# A nanobody against a CheW-like domain

The target is a CheW-like domain-containing protein from a Candidatus Parcubacteria bacterium.

Target sequence: MPIKVYKFILFHLADELWAMPLLPASQFIACEAITLIPGAPKNVLGLVYHGGKIISLLDTSGILSVRAKRANSRTCLVFDYQGDYYGLEVDSGNNTVKSKKIFTDRKKKNFNKYIKINKNKVYILDIETLWQQVKIYD

Starting nanobody binder, numbered sequentially along the chain: QVQLVESGGGLVRPGGSLRLSCAASGSTFGIAAMGWYRQAPGKQRELVARIITPPLIYYADSVKGRFTISRDNAKNAVYLQMNSLKPEDTAVYYCNALQLGDKPTEYWGQGTQVTVSS

Co-folded model of the target and the binder:
Amino acid sequence: MPIKVYKFILFHLADELWAMPLLPASQFIACEAITLIPGAPKNVLGLVYHGGKIISLLDTSGILSVRAKRANSRTCLVFDYQGDYYGLEVDSGNNTVKSKKIFTDRKKKNFNKYIKINKNKVYILDIETLWQQVKIYD
Amino acid sequence: QVQLVESGGGLVRPGGSLRLSCAASGSTFGIAAMGWYRQAPGKQRELVARIITPPLIYYADSVKGRFTISRDNAKNAVYLQMNSLKPEDTAVYYCNALQLGDKPTEYWGQGTQVTVSS
């Protein structure tokens, strides 16, 4: 039986290390020229046009209820989810990693899954939970 | 370089339904968002609904639950299903598109009249 190995891309936000499942087209870019959209959903910062692709830029700090750094440069973790491009505004990028096990913090309601890296908890920005936070309908 | 053509307007009784369509033609690469505005006589144009991707949708409070916006990217088209229409929905409805690229550009259609009356 093959052993399940999970792949993650890591990023920094609010002086913490976070993980996201490694999705198609995952990469870090410098986010420039953000186009504001009147009537944008609450958790959407705007749109970015990069490499011929339209990226919906999400307010990662708002979604995770954390305070982002006030940096002059903007780093965005771009990924393809179900055929659409999204970007997470993050403080900085980090490596990809593999993990054999995903843990649950039963004391948290949202974003309660984590992996361990050098015995430290690294919480996962779970795509399904992210999706529920971004669904703004009314 | 982008032309927007609306269709589907008309006269309908209160409680009725209409479906508006808007097709984009020309240099349509990079159209990132499409939507509908409306303008009643003597009023300012207001945003009714806008779609980027299915979870990234806006509705004005006055139409939530009654109107549904959808988009067909392959056809570069946007649709507005309007149910439970009220006399206050009477307006000219305008299709709007935002095209990204070197310089973001907005495009507007000519408008289609929707009249809700007994």
């Amino acid at each position: 039986m093959p052993i399940k190995v999970y792949k993650f891309i890591l990023f920094h936000l609010a002086d913490e290390l976070w993980a996201m499942p490694l999705l198609p087209a995952s990469q870090f870019i410098a986010c420039e020229a953000i186009t504001l959209i009147p009537g944008a959903p609450k958790n959407v910062l705007g749109l970015v046009y990069h490499g011929g692709k339209i990226i919906s830029l999400l307010d990662t700090s708002g979604i995770l209820s954390v305070r982002a750094k006030r940096a002059n440069s903007r780093t965005c973790l771009v990924f393809d989810y179900q055929g659409d491009y999204y970007g997470l505004e993050v403080d900085s990028g980090n490596n990809t990693v593999k993990s054999k096990k995903i843990f649950t913090d039963r004391k948290k309601k949202n974003f309660n899954k984590y992996i361990k890296i050098n015995k430290n908890k690294v919480y996962i920005l779970d795509i399904e939970t992210l999706w529920q936070q971004v669904k703004i309908y009314d | 370089q982008v032309q927007l053509v609306e269709s589907g307007g008309g006269l309908v009784r209160p409680g009725g339904s209409l479906r508006l369509s808007c097709a984009a033609s020309g240099s349509t690469f990079g159209i990132a968002a499409m939507g509908w505005y409306r303008q009643a006589p003597g009023k300012q144009r207001e945003l009714v609904a806008r779609i980027i991707t299915p979870p990234l949708i806006y509705y004005a409070d006055s139409v939530k639950g009654r109107f549904t916006i959808s988009r067909d990217n392959a056809k570069n088209a946007v649709y507005l299903q309007m149910n439970s229409l009220k006399p206050e929905d009477t307006a000219v409805y305008y299709c709007n598109a935002l095209q990204l690229g070197d310089k973001p550009t907005e495009y507007w259609g000519q408008g289609t009249q929707v009249t809700v009356s007994s």

Nothing here is measured: all structures and effects on binding are computed predictions.

## Design 1: tyrosine 59 to phenylalanine

In this variant, the binder's predicted hold on the target is about the same. Its Tyr59, in CDR2, rests against target Tyr137. Phenylalanine keeps no steady contact, while binder Leu56 gains target Val134. The Tyr137 contact seems dispensable, and the starting sequence remains the working design.

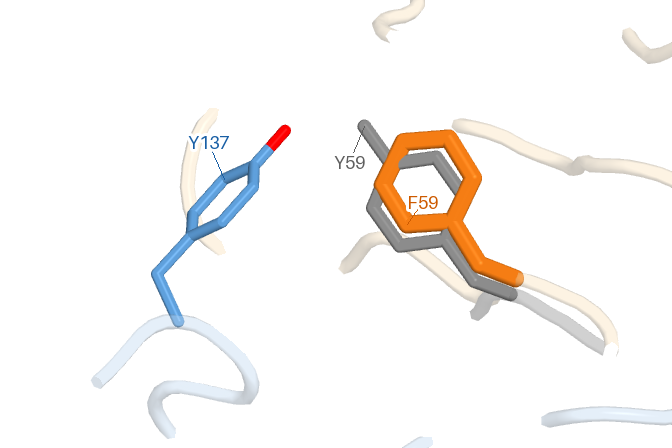
Tyrosine 59 to phenylalanine beside target Tyr137, with the old side chain gray, the new one orange and target residues blue. These views use one predicted model apiece and draw its polar contacts as dashes; the discussion ignores those that don't recur across predictions.

## Design 2: leucine 100 to asparagine

This mutant looks like a large step backward in predicted binding. Leu100, in CDR3, lies against target Thr35, Leu47, Tyr49 and Ile54. With asparagine, the complex cannot be modelled reliably. A polar amide probably suits this largely nonpolar patch poorly, and leucine stays.

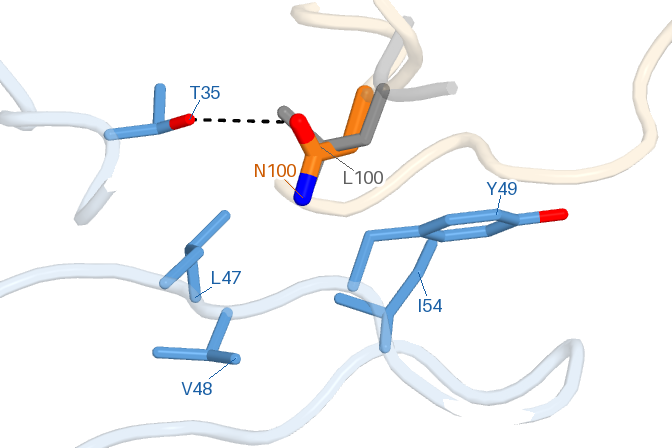
Leucine 100 to asparagine near target Thr35, Leu47, Tyr49 and Ile54.

## Design 3: leucine 56 to glycine

The modelled interaction suffers, and the edit is dropped. Leu56, in CDR2, covers target Pro41 and Val44, whereas glycine only grazes Pro41, Ile136 and Tyr137. Binder Thr53 also loses target Asp84, while binder Pro54 gains Asp84 and Tyr86. Removing the side chain likely leaves nonpolar surface uncovered.

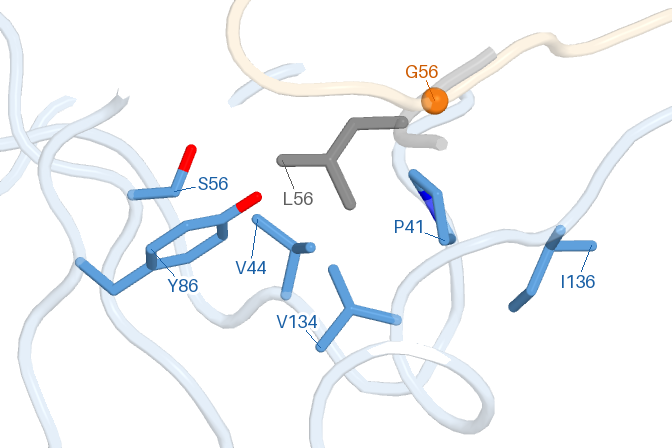
Leucine 56 to glycine near target Pro41, Val44 and Ile136.

## Design 4: leucine 98 to isoleucine

Predicted affinity is similar to that of the working design. Leu98, in CDR3, skims target Thr35, Ile37 and Leu47. Isoleucine settles against Ile37, but the firmer contact brings no clear advantage, and the edit is not kept.

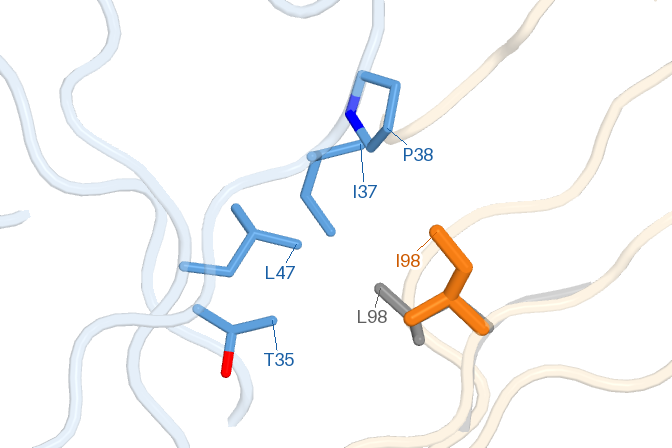
Leucine 98 to isoleucine near target Thr35, Ile37 and Leu47.

## Design 5: leucine 100 to phenylalanine

The predicted effect on binding is favorable. Like leucine, Phe100 meets target Thr35, Leu47, Tyr49 and Ile54, and its broad ring plausibly covers them more fully. Elsewhere, binder Thr53 gains target Tyr86, and binder Ile52 loses target Leu47. This becomes the working design.

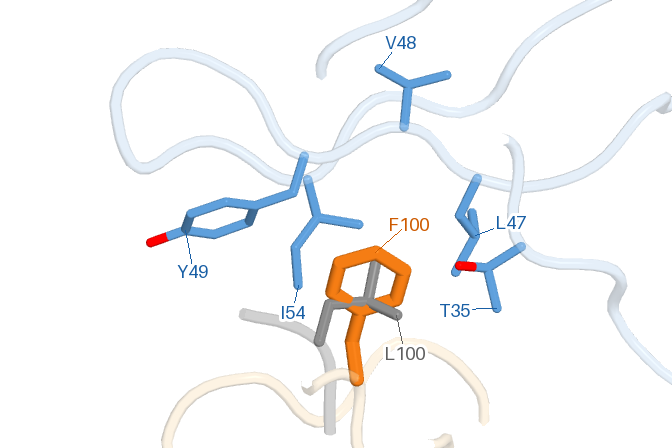
Leucine 100 to phenylalanine near target Thr35, Leu47, Tyr49 and Ile54.

## Design 6: isoleucine 52 to arginine

This edit leaves the predicted hold far looser. In the working design, Ile52 of CDR2 leans on target Ile37; with arginine, no dependable binding arrangement emerges. A long, charged side chain probably fits badly in these nonpolar surroundings. Isoleucine stays.

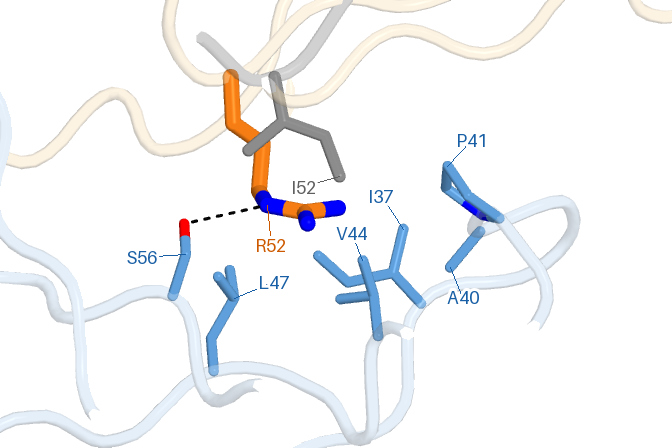
Isoleucine 52 to arginine near target Ile37, Val44 and Leu47.

## Design 7: leucine 56 to valine

In this variant, the computed hold is much weaker. Binder Leu56 now nestles among target Val44, Leu58, Tyr86 and Val134, and valine leaves the binder's placement uncertain. Leucine's reach and shape appear to matter, though size alone cannot explain why valine costs more than glycine did earlier. The edit is dropped.

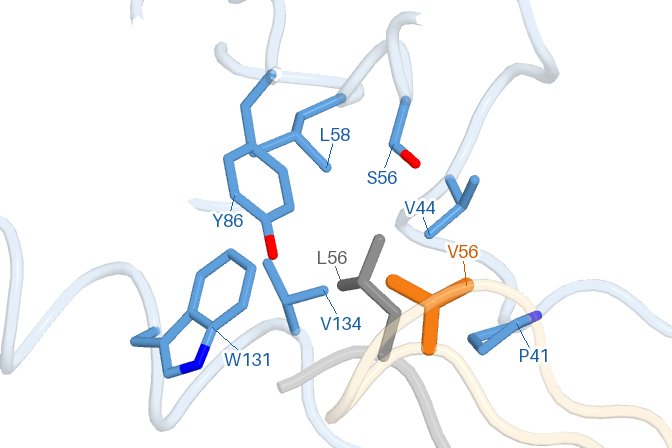
Leucine 56 to valine near target Val44, Leu58, Tyr86 and Val134.

## Design 8: glycine 30 to histidine

This mutant looks like an improvement in predicted binding. Gly30, in CDR1, only brushes target Ile54, whereas histidine lies against both Ile54 and Tyr49. Its ring likely extends coverage of the patch that binder Phe100 occupies. His30 joins the working design.

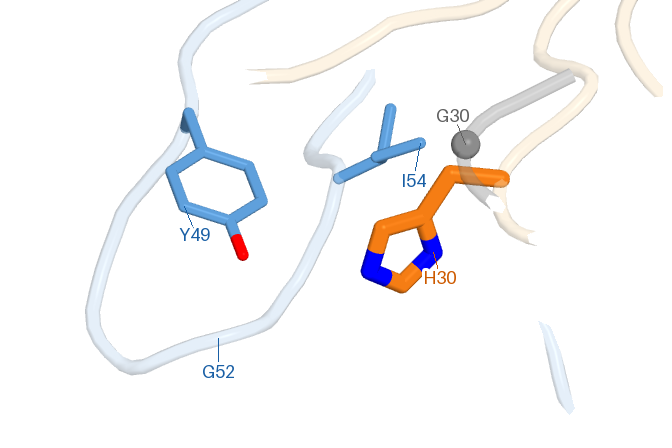
Glycine 30 to histidine near target Tyr49 and Ile54.

## Design 9: proline 55 to glutamine

The modelled interaction is essentially unaffected. Pro55, in CDR2, sits against target Trp131. Glutamine keeps that contact and reaches Tyr81 and Tyr86 as well. The position appears tolerant, but the wider reach earns nothing evident, so proline stays.

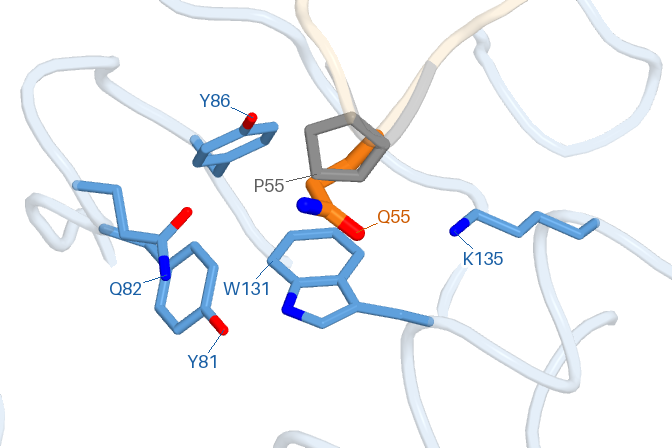
Proline 55 to glutamine near target Tyr81, Tyr86 and Trp131.

## Design 10: isoleucine 57 to phenylalanine

Predicted affinity is far lower, and the edit is discarded. Either side chain at this CDR2 position makes only glancing contact with target Pro41. Binder Leu56 loses target Leu58, while binder Pro54 gains a backbone hydrogen bond to target Tyr86 and binder Pro55 meets target Lys135. The ring may shift the loop, but these contacts do not explain so large a loss.

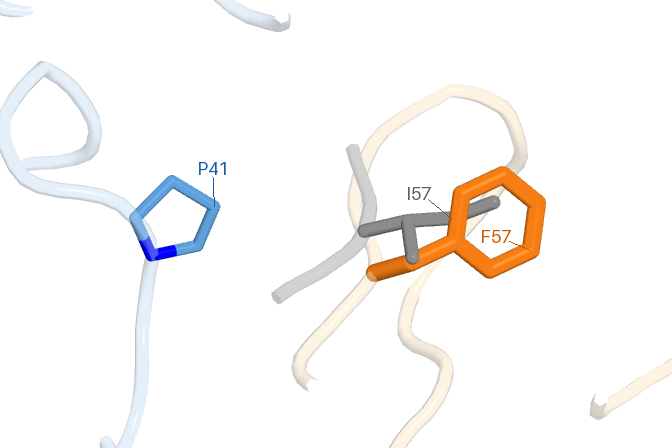
Isoleucine 57 to phenylalanine beside target Pro41.

## Design 11: isoleucine 52 to leucine

The predicted effect is strongly unfavorable. Binder Ile52 presses against target Ile37, while leucine merely skirts Ile37, Val44, Leu47 and Ser56. Binder Thr53 loses its packing and hydrogen bond with target Tyr86, and binder Leu56 loses target Leu58, although binder His30 gains a hydrogen bond to target Tyr49. Because these side chains are isomers, shape is the likely cause. Isoleucine stays.

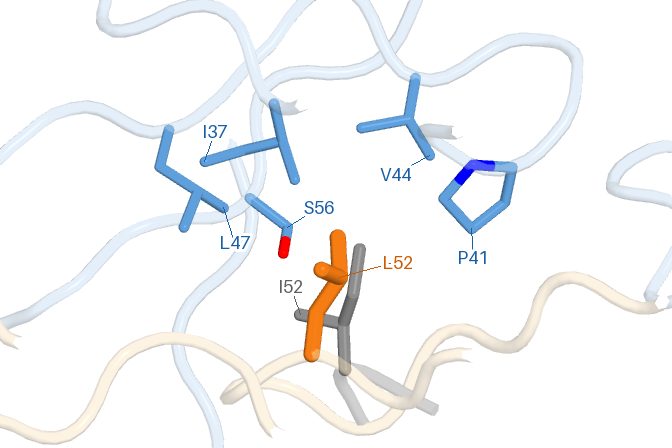
Isoleucine 52 to leucine near target Ile37, Val44, Leu47 and Ser56.

## Design 12: arginine 50 to alanine

This edit loosens the modelled hold greatly. Arg50, in CDR2, donates a hydrogen bond to the backbone of target Pro38. Alanine's side chain cannot, and the complex takes no trustworthy shape. Arginine probably anchors this target loop, and it is retained.

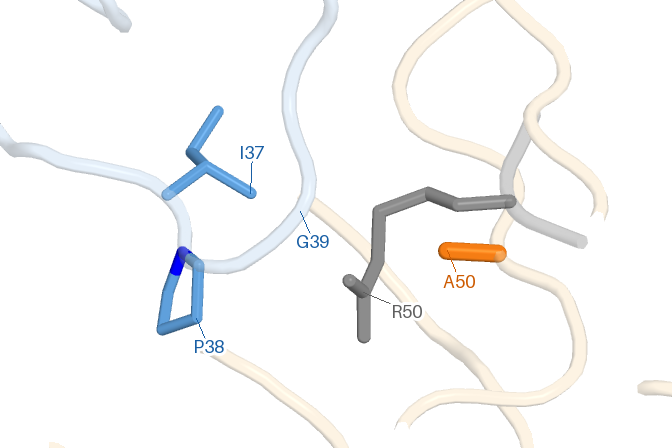
Arginine 50 to alanine near target Ile37, Pro38 and Gly39.

## Design 13: leucine 98 to isoleucine

In this variant, the predicted hold is stronger. Binder Leu98 now contacts target Ile37; isoleucine keeps that contact and adds Pro38, while binder Ile52 loses Ile37. The same edit was neutral before Phe100 and His30 arrived, which suggests that its value depends on how the rest of the binder sits. Ile98 enters the working design.

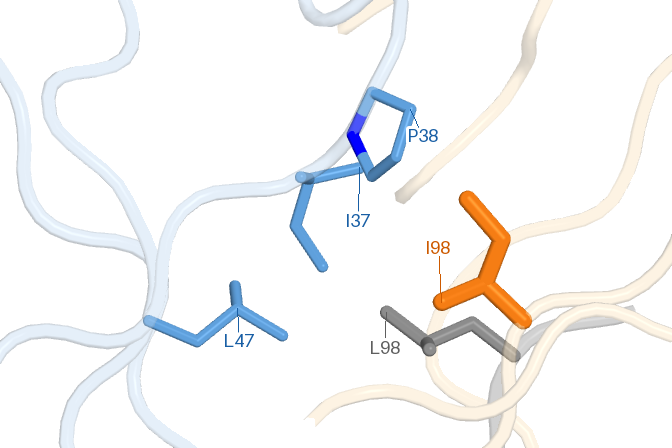
Leucine 98 to isoleucine near target Ile37 and Pro38.

## Design 14: isoleucine 52 to leucine

This mutant looks like a step backward in computed binding. Binder Ile52 now rests on target Pro41 and Val44, whereas leucine comes only lightly against those residues, Leu47 and Ser56. The penalty is milder than before, but isoleucine's branching near the backbone again seems the better fit, and it stays.

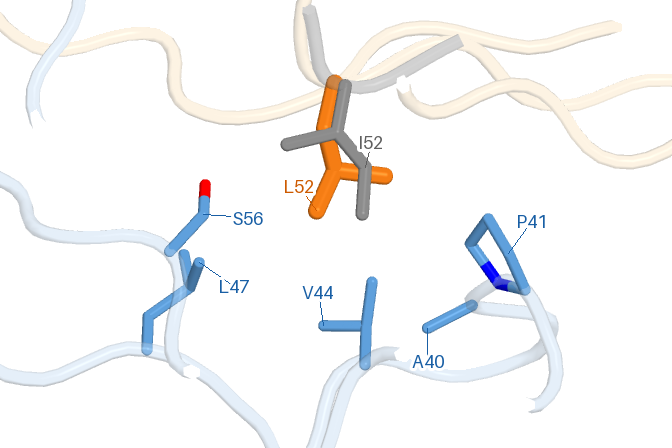
Isoleucine 52 to leucine near target Pro41, Val44, Leu47 and Ser56.

## Design 15: threonine 53 to histidine

The predicted interaction suffers badly. Thr53, in CDR2, touches target Asp84 and Tyr86 and forms a hydrogen bond with the latter. Histidine preserves these contacts and adds a hydrogen bond to target Ser56, while binder Ala32 gains target Ile54. However, binder Leu56 loses target Leu58, and binder Ile98 loses target Pro38. The bulkier ring may displace useful packing, and threonine is retained.

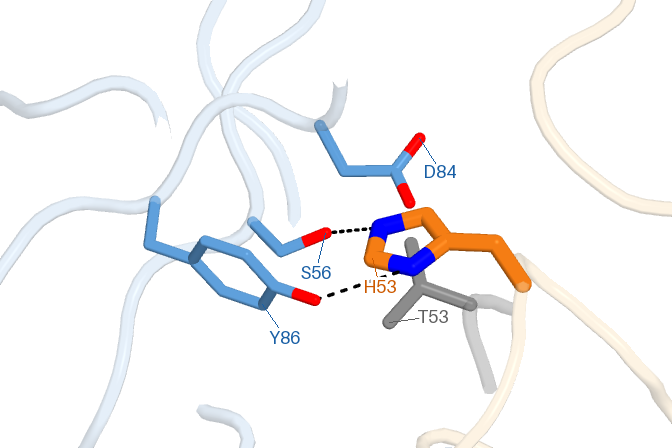
Threonine 53 to histidine near target Ser56, Asp84 and Tyr86.

## Design 16: phenylalanine 100 to aspartate

Predicted affinity is much lower. Aspartate trades the ring's contacts with target Thr35, Leu47, Tyr49 and Ile54 for a hydrogen bond to Thr35. Binder Leu56 gains target Val134 and binder Lys64 gains target Tyr137, without making up the loss. As with asparagine, a small polar group seems a poor substitute for hydrophobic coverage. Phenylalanine stays.

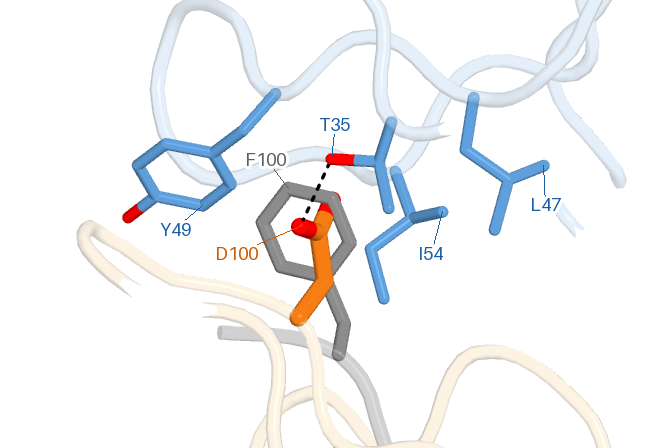
Phenylalanine 100 to aspartate near target Thr35, Leu47, Tyr49 and Ile54.

## What the target asks of a binder

Design 13 is the best overall, combining glycine 30 to histidine, leucine 98 to isoleucine and leucine 100 to phenylalanine. Its interface is modelled with confidence, and it is predicted to bind far better than the starting nanobody.

Final sequence: QVQLVESGGGLVRPGGSLRLSCAASGSTFHIAAMGWYRQAPGKQRELVARIITPPLIYYADSVKGRFTISRDNAKNAVYLQMNSLKPEDTAVYYCNAIQFGDKPTEYWGQGTQVTVSS

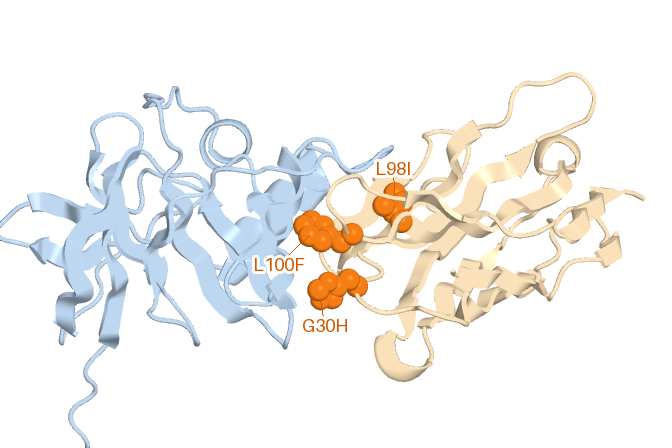
The final complex, with the target pale blue, the binder pale orange and side chains that differ from the start as orange spheres.

The predictions favor covering the target's Thr35, Leu47, Tyr49 and Ile54 with a large hydrophobic side chain at binder position 100, preferably phenylalanine, flanked by histidine at 30. With those in place, they favor isoleucine at 98 against target Ile37 and Pro38.

In CDR2, they favor arginine at 50 for the target's Pro38 backbone, isoleucine at 52 against Pro41 and Val44, compact threonine at 53 bonded to Tyr86, and leucine at 56 reaching Val44, Leu58 and Tyr86. Binder positions 55 and 59 tolerate the edits tried.

The predictions argue against small polar or charged side chains at 100, shortening 50 or 56, arginine or even leucine at 52, and bulky rings at 53 or 57. An added hydrogen bond is not expected to help when it comes at the cost of well-fitted nonpolar contact.